# Nanobody edits against a YdhG-like domain

The target is a YdhG-like domain-containing protein from Winkia.

Target sequence: MADISIFKDFIASVSEGEARDSYAGLLEWVATKFPELEPVIKWNKPMFLLDGTFIFGLYAATKHMSVAVEKNIFEQFLPKIEQAGYTHGKKLFRIRYDQETNYDLLEEILRAQIEDKRGLDRFWK

Starting nanobody, numbered sequentially along its chain: QVQLQESGGGLVQPGGSLRLSCAASGFTSLVLAMSWVRQAPGEGREWVSTILAGFGLIYYADSVEGRFTIARDNVKNTLYLLMDSLKSDDTAVYYCARFAGEPGKTSRYYWGQGTQVTVSS

In silico complex, binder last:
């Protein structure tokens, strides 16, 4: 199971209670469900890599967390992201801490990222 | 059916100790975080402590750090709060809470019934 203790201070920066539990819970869920991913900090942001390639980022803001994946996967899932009720930019989507986290959608997205990145030897696609 | 039940509260003198327990049953989802929250009479809820389910990262409110210890027994599916050096300001109903993701569904926050702690001479 990947050790997310390196994210301790990022988790502490989120307000205690539901917000912190949502943020920390999603980080723990990724580590538990996808033990092959390596948690790292890059550019002062929490990320998960597959063999050195970027798979998933989760960035805390005051009222929401932003999910980051590669643009091709983001675009593939954009209809489901919108259907889940999440706002988004061009390649990030936002889960408010007072929204329910759609773990089924996140699992689909993560599995698609992992499969798309399998065998790649560069960080970005 | 998911249930959380706190126990171990009671009346104690200042400087005393108590151990609270929170038994969980009916969880089929992945438990992600477990917390203690308290509410004094006439006050809002105050977060006390959280332990993350996976790696056991622990956080405490400043008001209890150094005096309270959160712990988990995964075999018994039980959350504990060991309270030492109790003060009158610790008088409250103590609730346990679990944050859990359900298979095929979204995450949910679950609360227990509460147990009364009274610190009085």
């Amino acid at each position: 199971m990947a050790d997310i203790s390196i994210f301790k201070d990022f988790i502490a920066s989120v307000s205690e209670g539901e917000a912190r539990d949502s943020y920390a819970g999603l980080l723990e869920w990724v580590a538990t469900k996808f033990p092959e991913l390596e948690p790292v900090i890059k550019w002062n942001k929490p990320m998960f890599l597959l063999d050195g390639t970027f798979i998933f980022g989760l960035y805390a803001a005051t009222k929401h967390m932003s999910v980051a994946v590669e643009k091709n996967i983001f675009e593939q899932f954009l209809p489901k992201i919108e259907q889940a009720g999440y706002t988004h930019g061009k390649k990030l989507f936002r889960i408010r801490y007072d929204q329910e986290t759609n773990y089924d959608l996140l699992e689909e997205i993560l599995r698609a990222q992992i499969e798309d990145k399998r065998g790649l030897d560069r960080f970005w696609k | 059916q998911v249930q959380l039940q706190e126990s171990g509260g009671g009346l104690v003198q200042p400087g005393g100790s108590l151990r609270l327990s929170c038994a969980a049953s009916g969880f089929t989802s992945l438990v992600l975080a477990m917390s203690w929250v308290r509410q004094a009479p006439g006050e809002g809820r105050e977060w006390v402590s959280t332990i993350l389910a996976g790696f056991g990262l622990i956080y405490y409110a400043d008001s209890v750090e150094g005096r309270f210890t959160i712990a988990r027994d995964n075999v018994k599916n039980t959350l504990y709060l060991l309270m030492d050096s109790l003060k009158s300001d610790d008088t409250a109903v103590y609730y346990c809470a679990r944050f859990a993701g359900e298979p095929g569904k979204t995450s949910r926050y679950y609360w227990g019934q509460g147990t009364q702690v009274t610190v009085s001479s």

Nothing here comes from an experiment: all structures and effects on binding are a model's predictions.

## CDR2 and the target's N-terminal region

The binder's L52 rests against target A24. What does L52W do?

Prediction: The variant is expected to be a weaker binder than the starting design, which remains the running best. No reliable pose emerges, so it is only an inference that tryptophan is too bulky here.

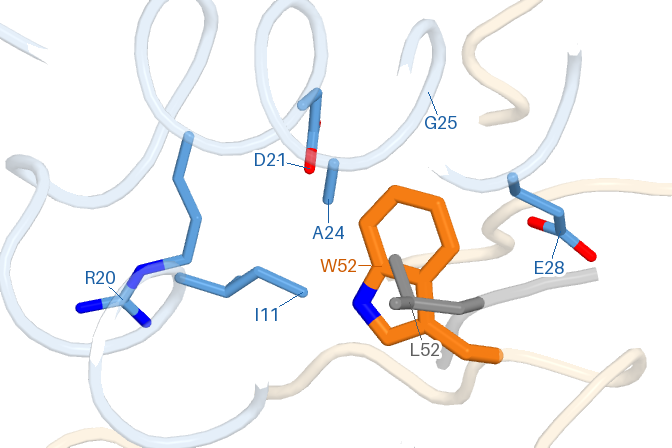
L52W near target D21, A24 and E28, with the old side chain gray, the new one orange and target residues blue. The close-ups each come from a single predicted structure, whose polar contacts are dashed; the discussion ignores those that don't recur across predictions.

Binder F55 covers target M1, A2, D3 and I4, and its backbone hydrogen-bonds to E28. Binder Y59 lies against target K8, I11 and A12 and hydrogen-bonds to the K8 backbone. How do F55V and Y59D fare together?

Prediction: The modelled interaction gets much weaker, and the binder cannot be placed with confidence. Losing aromatic surface is a plausible cause, but this variant cannot separate the edits.

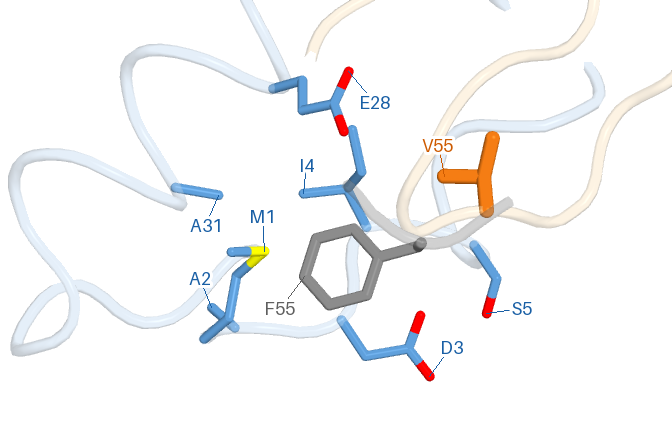
F55V beside target M1, A2, D3, I4 and E28.

What if only the tyrosine facing target K8, I11 and A12 changes, through Y59E?

Prediction: This variant is predicted to bind far worse, with no dependable pose. Glutamate might seem a partner for the target's lysine, but it offers neither a broad ring nor a hydrogen-bond donor.

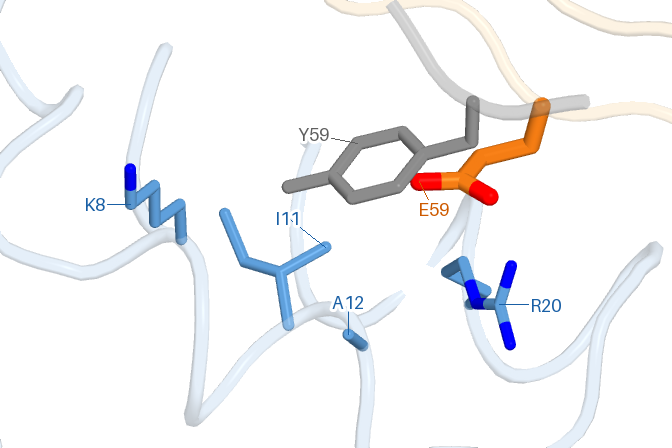
Y59E with target K8, I11, A12 and R20.

How does Y59P, at the same target patch, compare with the running best?

Prediction: The edit is predicted to diminish binding sharply, again leaving the pose uncertain. Proline probably cannot reach what tyrosine touches, and it may also distort the binder's backbone.

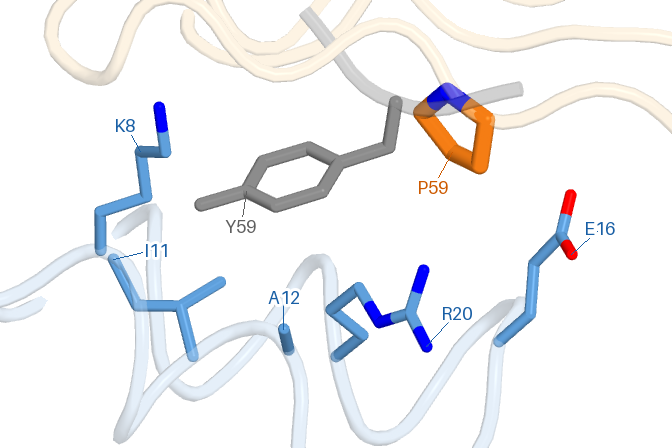
Y59P near target K8, I11 and A12.

## CDR3 beside target Y103

Binder K105 only grazes target T101 and Y103. What follows from K105G?

Prediction: The modelled interaction gets stronger, and K105G joins the running best. G105 forms a backbone-to-backbone hydrogen bond with target Y103, and binder Y109 gains one to the backbone of target E18. Binder A33 and S35 lose contact with target D21, and binder G104 loses its bond to target D104. Glycine's flexibility may let the loop settle into a better fit despite those losses.

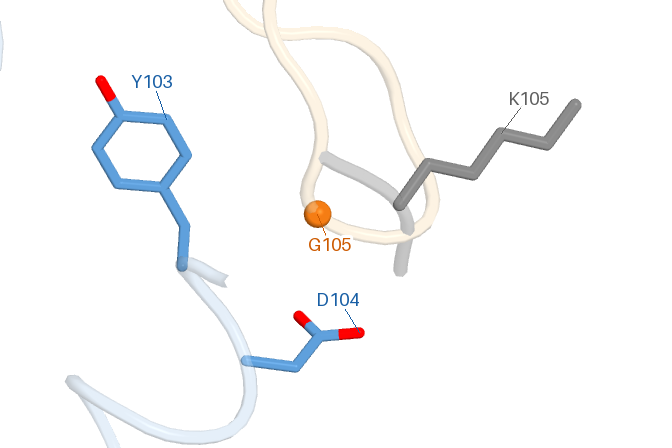
K105G beside target Y103 and D104.

## CDR1 and CDR2 around target I4, K8 and E28

Binder F55 spreads over target M1 through I4 while its backbone bonds to target E28. What is the effect of F55S?

Prediction: F55S is predicted to boost binding and is carried forward with K105G. Serine keeps the I4 contact and the backbone bond, and adds a side-chain hydrogen bond to E28. Binder L52 now also touches E28, although binder A53 loses its backbone bond there. A hydroxyl aimed at the carboxylate seems worth more than a ring over the target's possibly mobile N-terminus.

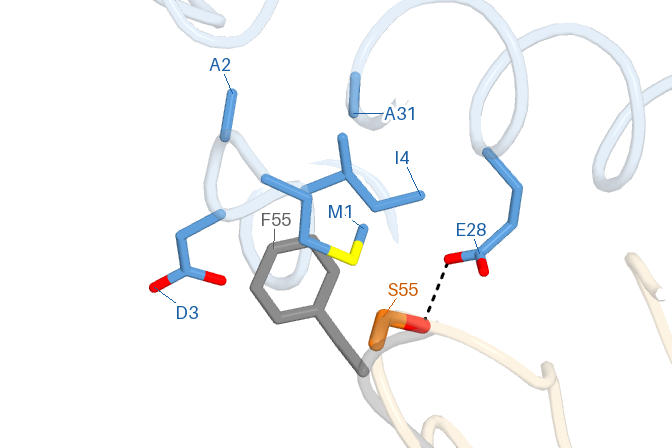
F55S with target M1, I4 and E28.

Binder A33 hardly reaches target D21, while binder S55 engages target I4 and E28. What happens with A33H and S55V combined?

Prediction: The pair is expected to make a much weaker binder. H33 presses on D21, and binder S35 and T50 gain hydrogen bonds to it. V55 still touches I4 but no longer bonds to E28. That loss could explain the result, though the histidine may contribute.

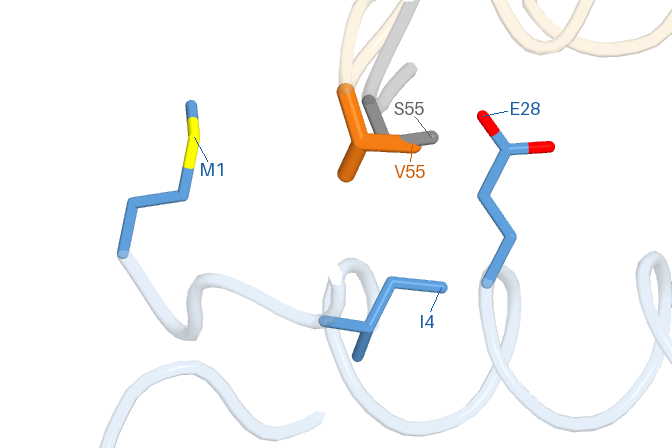
S55V beside target M1, I4 and E28.

Binder Y59 still meets target K8, I11 and A12 and bonds to the K8 backbone. How does Y59W fare?

Prediction: The variant is predicted to bind worse. Tryptophan touches the same residues without the hydrogen bond, and binder L57 loses contact with K8. The penalty is milder than for glutamate or proline, suggesting that an aromatic ring does part of the job and tyrosine's shape and hydroxyl complete it.

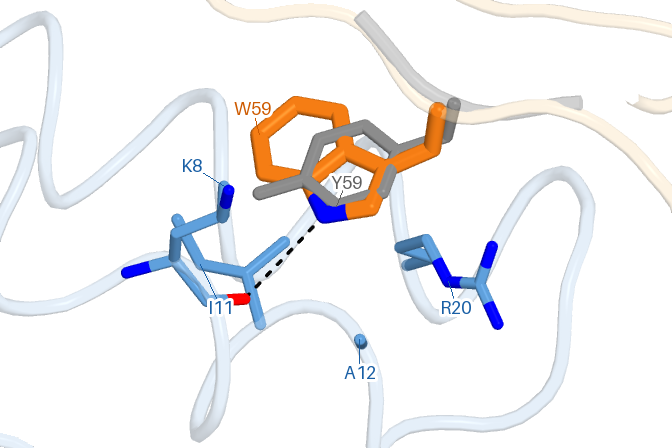
Y59W against target K8, I11 and A12.

## CDR3 near target E100

Binder G104 just brushes target D104, and binder T106 leans on target E100. What do G104S and T106R do together?

Prediction: Modelled binding is about the same, so neither edit is kept. S104 only skims E100. R106 touches E100, forms a salt bridge with target E18 and bonds to the backbone of target D98. Packing shifts elsewhere, and the losses, binder L32 on target W29 and binder Y109 on target D21, may offset the gains.

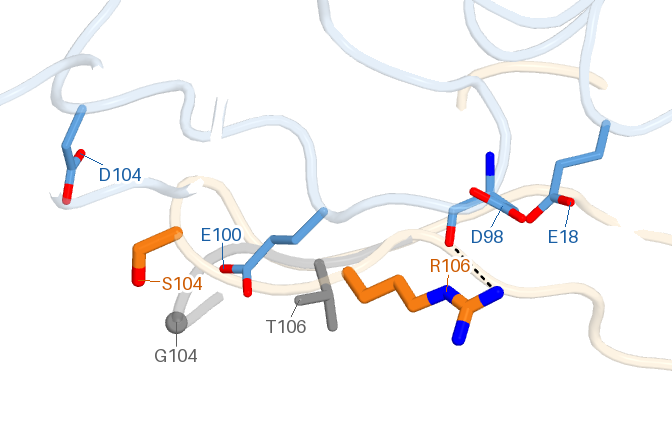
G104S and T106R with target E18, D98, E100 and D104, the old binder laid onto the new pose.

## The CDR2 tip

Binder G54 hydrogen-bonds to target E28 through its backbone. What comes of G54I?

Prediction: The modelled interaction gets weaker. Isoleucine keeps the bond and adds packing against target E28 and T32, so the contacts do not explain the drop. The turn may need a backbone shape that glycine adopts more easily.

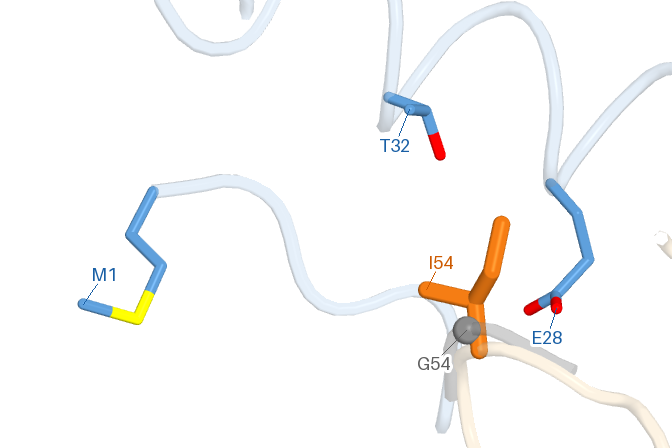
G54I near target M1, E28 and T32.

Binder S55 touches target I4 and bonds to target E28 through both backbone and hydroxyl. What does S55T change?

Prediction: This variant is expected to be a far weaker binder. Of those contacts, T55 retains only the backbone bond. Binder L52 also parts from E28, and binder Y59 from target A12. The added methyl group probably keeps the hydroxyl from sitting as serine's does.

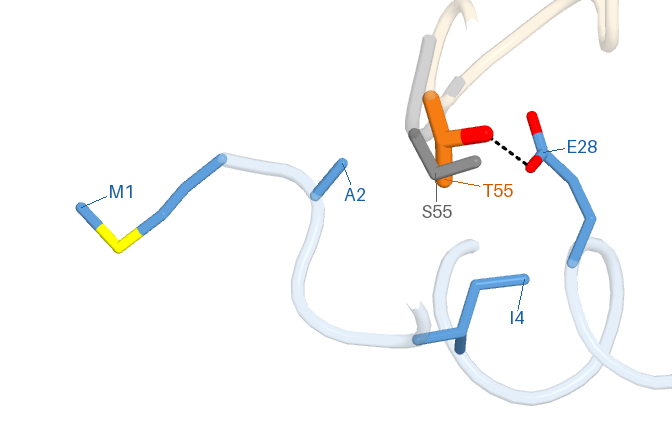
S55T with target M1, A2, I4 and E28.

And if S55G replaces that same serine between target I4 and E28?

Prediction: The edit is predicted to diminish binding greatly. G55 makes no lasting contact with the target, likely because it has no side chain to anchor a now more flexible turn.

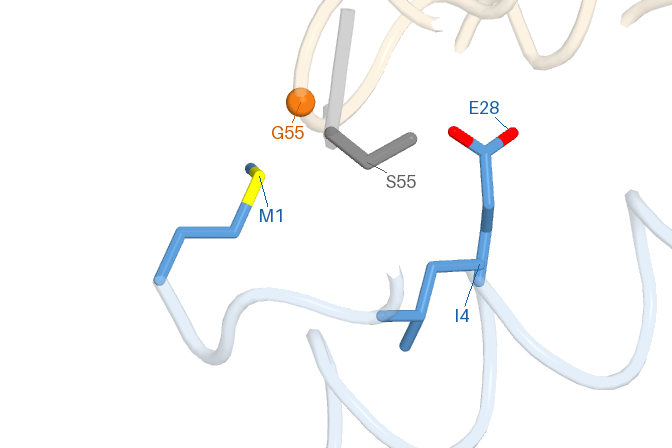
S55G near target M1, I4 and E28.

Binder L57 sits against target S5 and K8. How does L57I compare?

Prediction: Predicted binding is essentially unchanged, and leucine stays. Isoleucine touches target I4 and K8, apparently trading one nonpolar contact for a similar one.

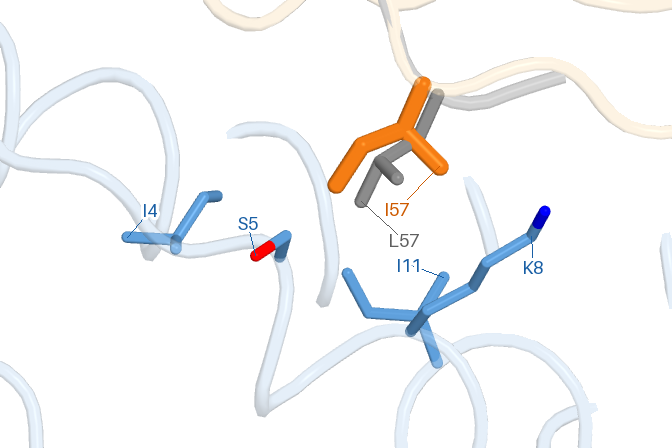
L57I beside target I4, S5 and K8.

## CDR3 and CDR2 across the target's helices

Binder G101 makes only glancing contact with target Y103. What is the result of G101D?

Prediction: The variant is predicted to bind much worse, and its pose is unresolved. A carboxylate may be costly here because it would shed water beside an aromatic surface with no compensating charge.

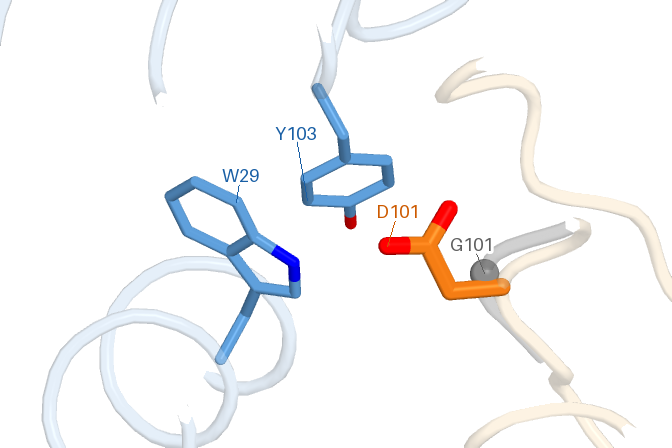
G101D near target W29 and Y103, the variant laid onto the earlier design's pose.

Binder S55 touches target I4 and bonds to the acidic target residue E28. What does S55K do?

Prediction: The modelled interaction gets far weaker. Lysine lies against target D3 instead, with no salt bridge to E28, and binder L52 loses its E28 contact. The long side chain seems unable to use the spot that serine fits, despite its complementary charge.

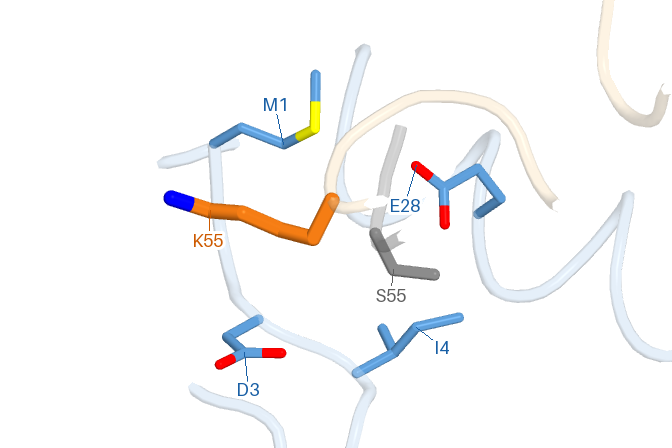
S55K with target D3, I4 and E28.

Binder F99 lies over target D21 and S22. How does F99S fare?

Prediction: A much weaker binder is expected. S99 has no consistent target contact, and new contacts from binder A33, S35 and W47 do not compensate. The ring probably fills space against this helix that serine cannot span.

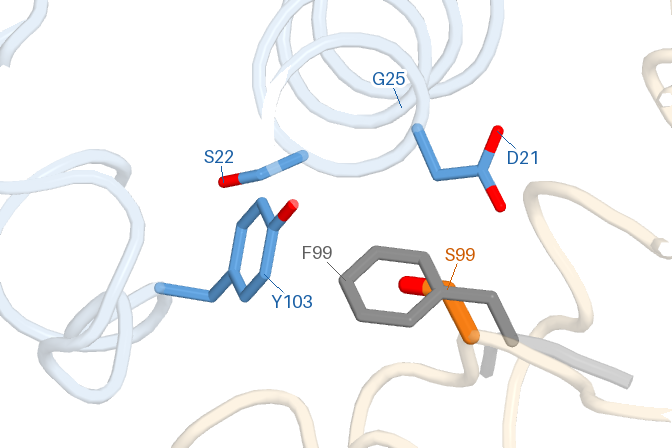
F99S near target D21, S22 and G25.

Binder G101 scarcely meets target Y103, and binder T106 rests on target E100. What happens with G101V and T106R together?

Prediction: The pair is predicted to boost binding, and both edits enter the running best. V101 packs against Y103, plausibly suiting the ring better than aspartate would. R106 touches target E100 and N102 and forms a salt bridge with E100. Neither edit is tested alone, and T106R brings no predicted gain alongside G104S, so the credit belongs to the pair.

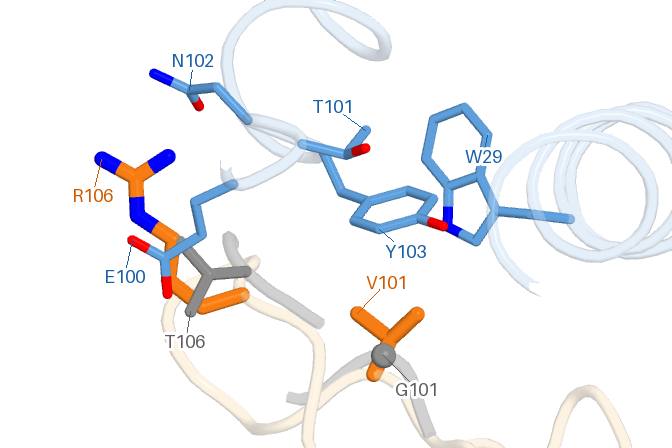
G101V and T106R with target E100, N102 and Y103.

## The whole interface

The best design overall carries F55S, G101V, K105G and T106R. It is predicted to bind far better than the start, with a confidently modelled interface.

Final sequence: QVQLQESGGGLVQPGGSLRLSCAASGFTSLVLAMSWVRQAPGEGREWVSTILAGSGLIYYADSVEGRFTIARDNVKNTLYLLMDSLKSDDTAVYYCARFAVEPGGRSRYYWGQGTQVTVSS

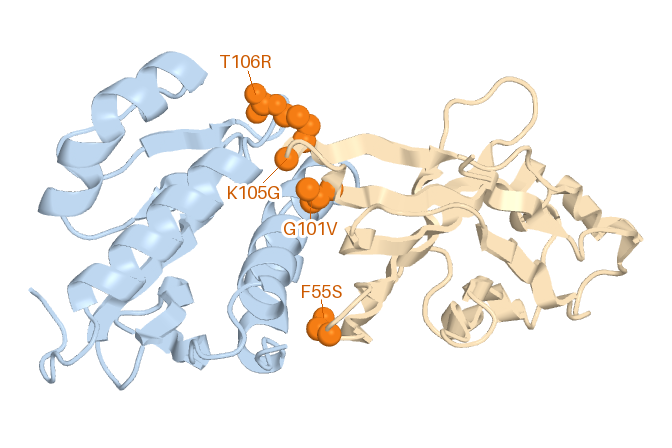
The final complex, with the target pale blue, the binder pale orange and side chains that differ from the start as orange spheres.

In CDR2, the predictions favor a compact turn at target E28, with glycine at binder position 54 and serine at 55. Serine and phenylalanine both combine contact with target I4 and a backbone bond to E28, and serine adds a bond from its hydroxyl. Leucine suits binder position 52, leucine or isoleucine suits 57, and tyrosine at 59 supplies a ring for target K8, I11 and A12 plus a donor for the K8 backbone.

In CDR3, they favor phenylalanine at 99 over target D21 and S22, glycine at 105 against the backbone of target Y103, and nonpolar V101 together with positive R106, facing target Y103 and E100. Binder L32, W47 and Y109 also contact the target, though no variant tests them.

The predictions argue against added bulk at binder positions 52 and 54, threonine, glycine or lysine at 55, losing the ring at 59 or 99, and an acidic side chain at 59 or 101.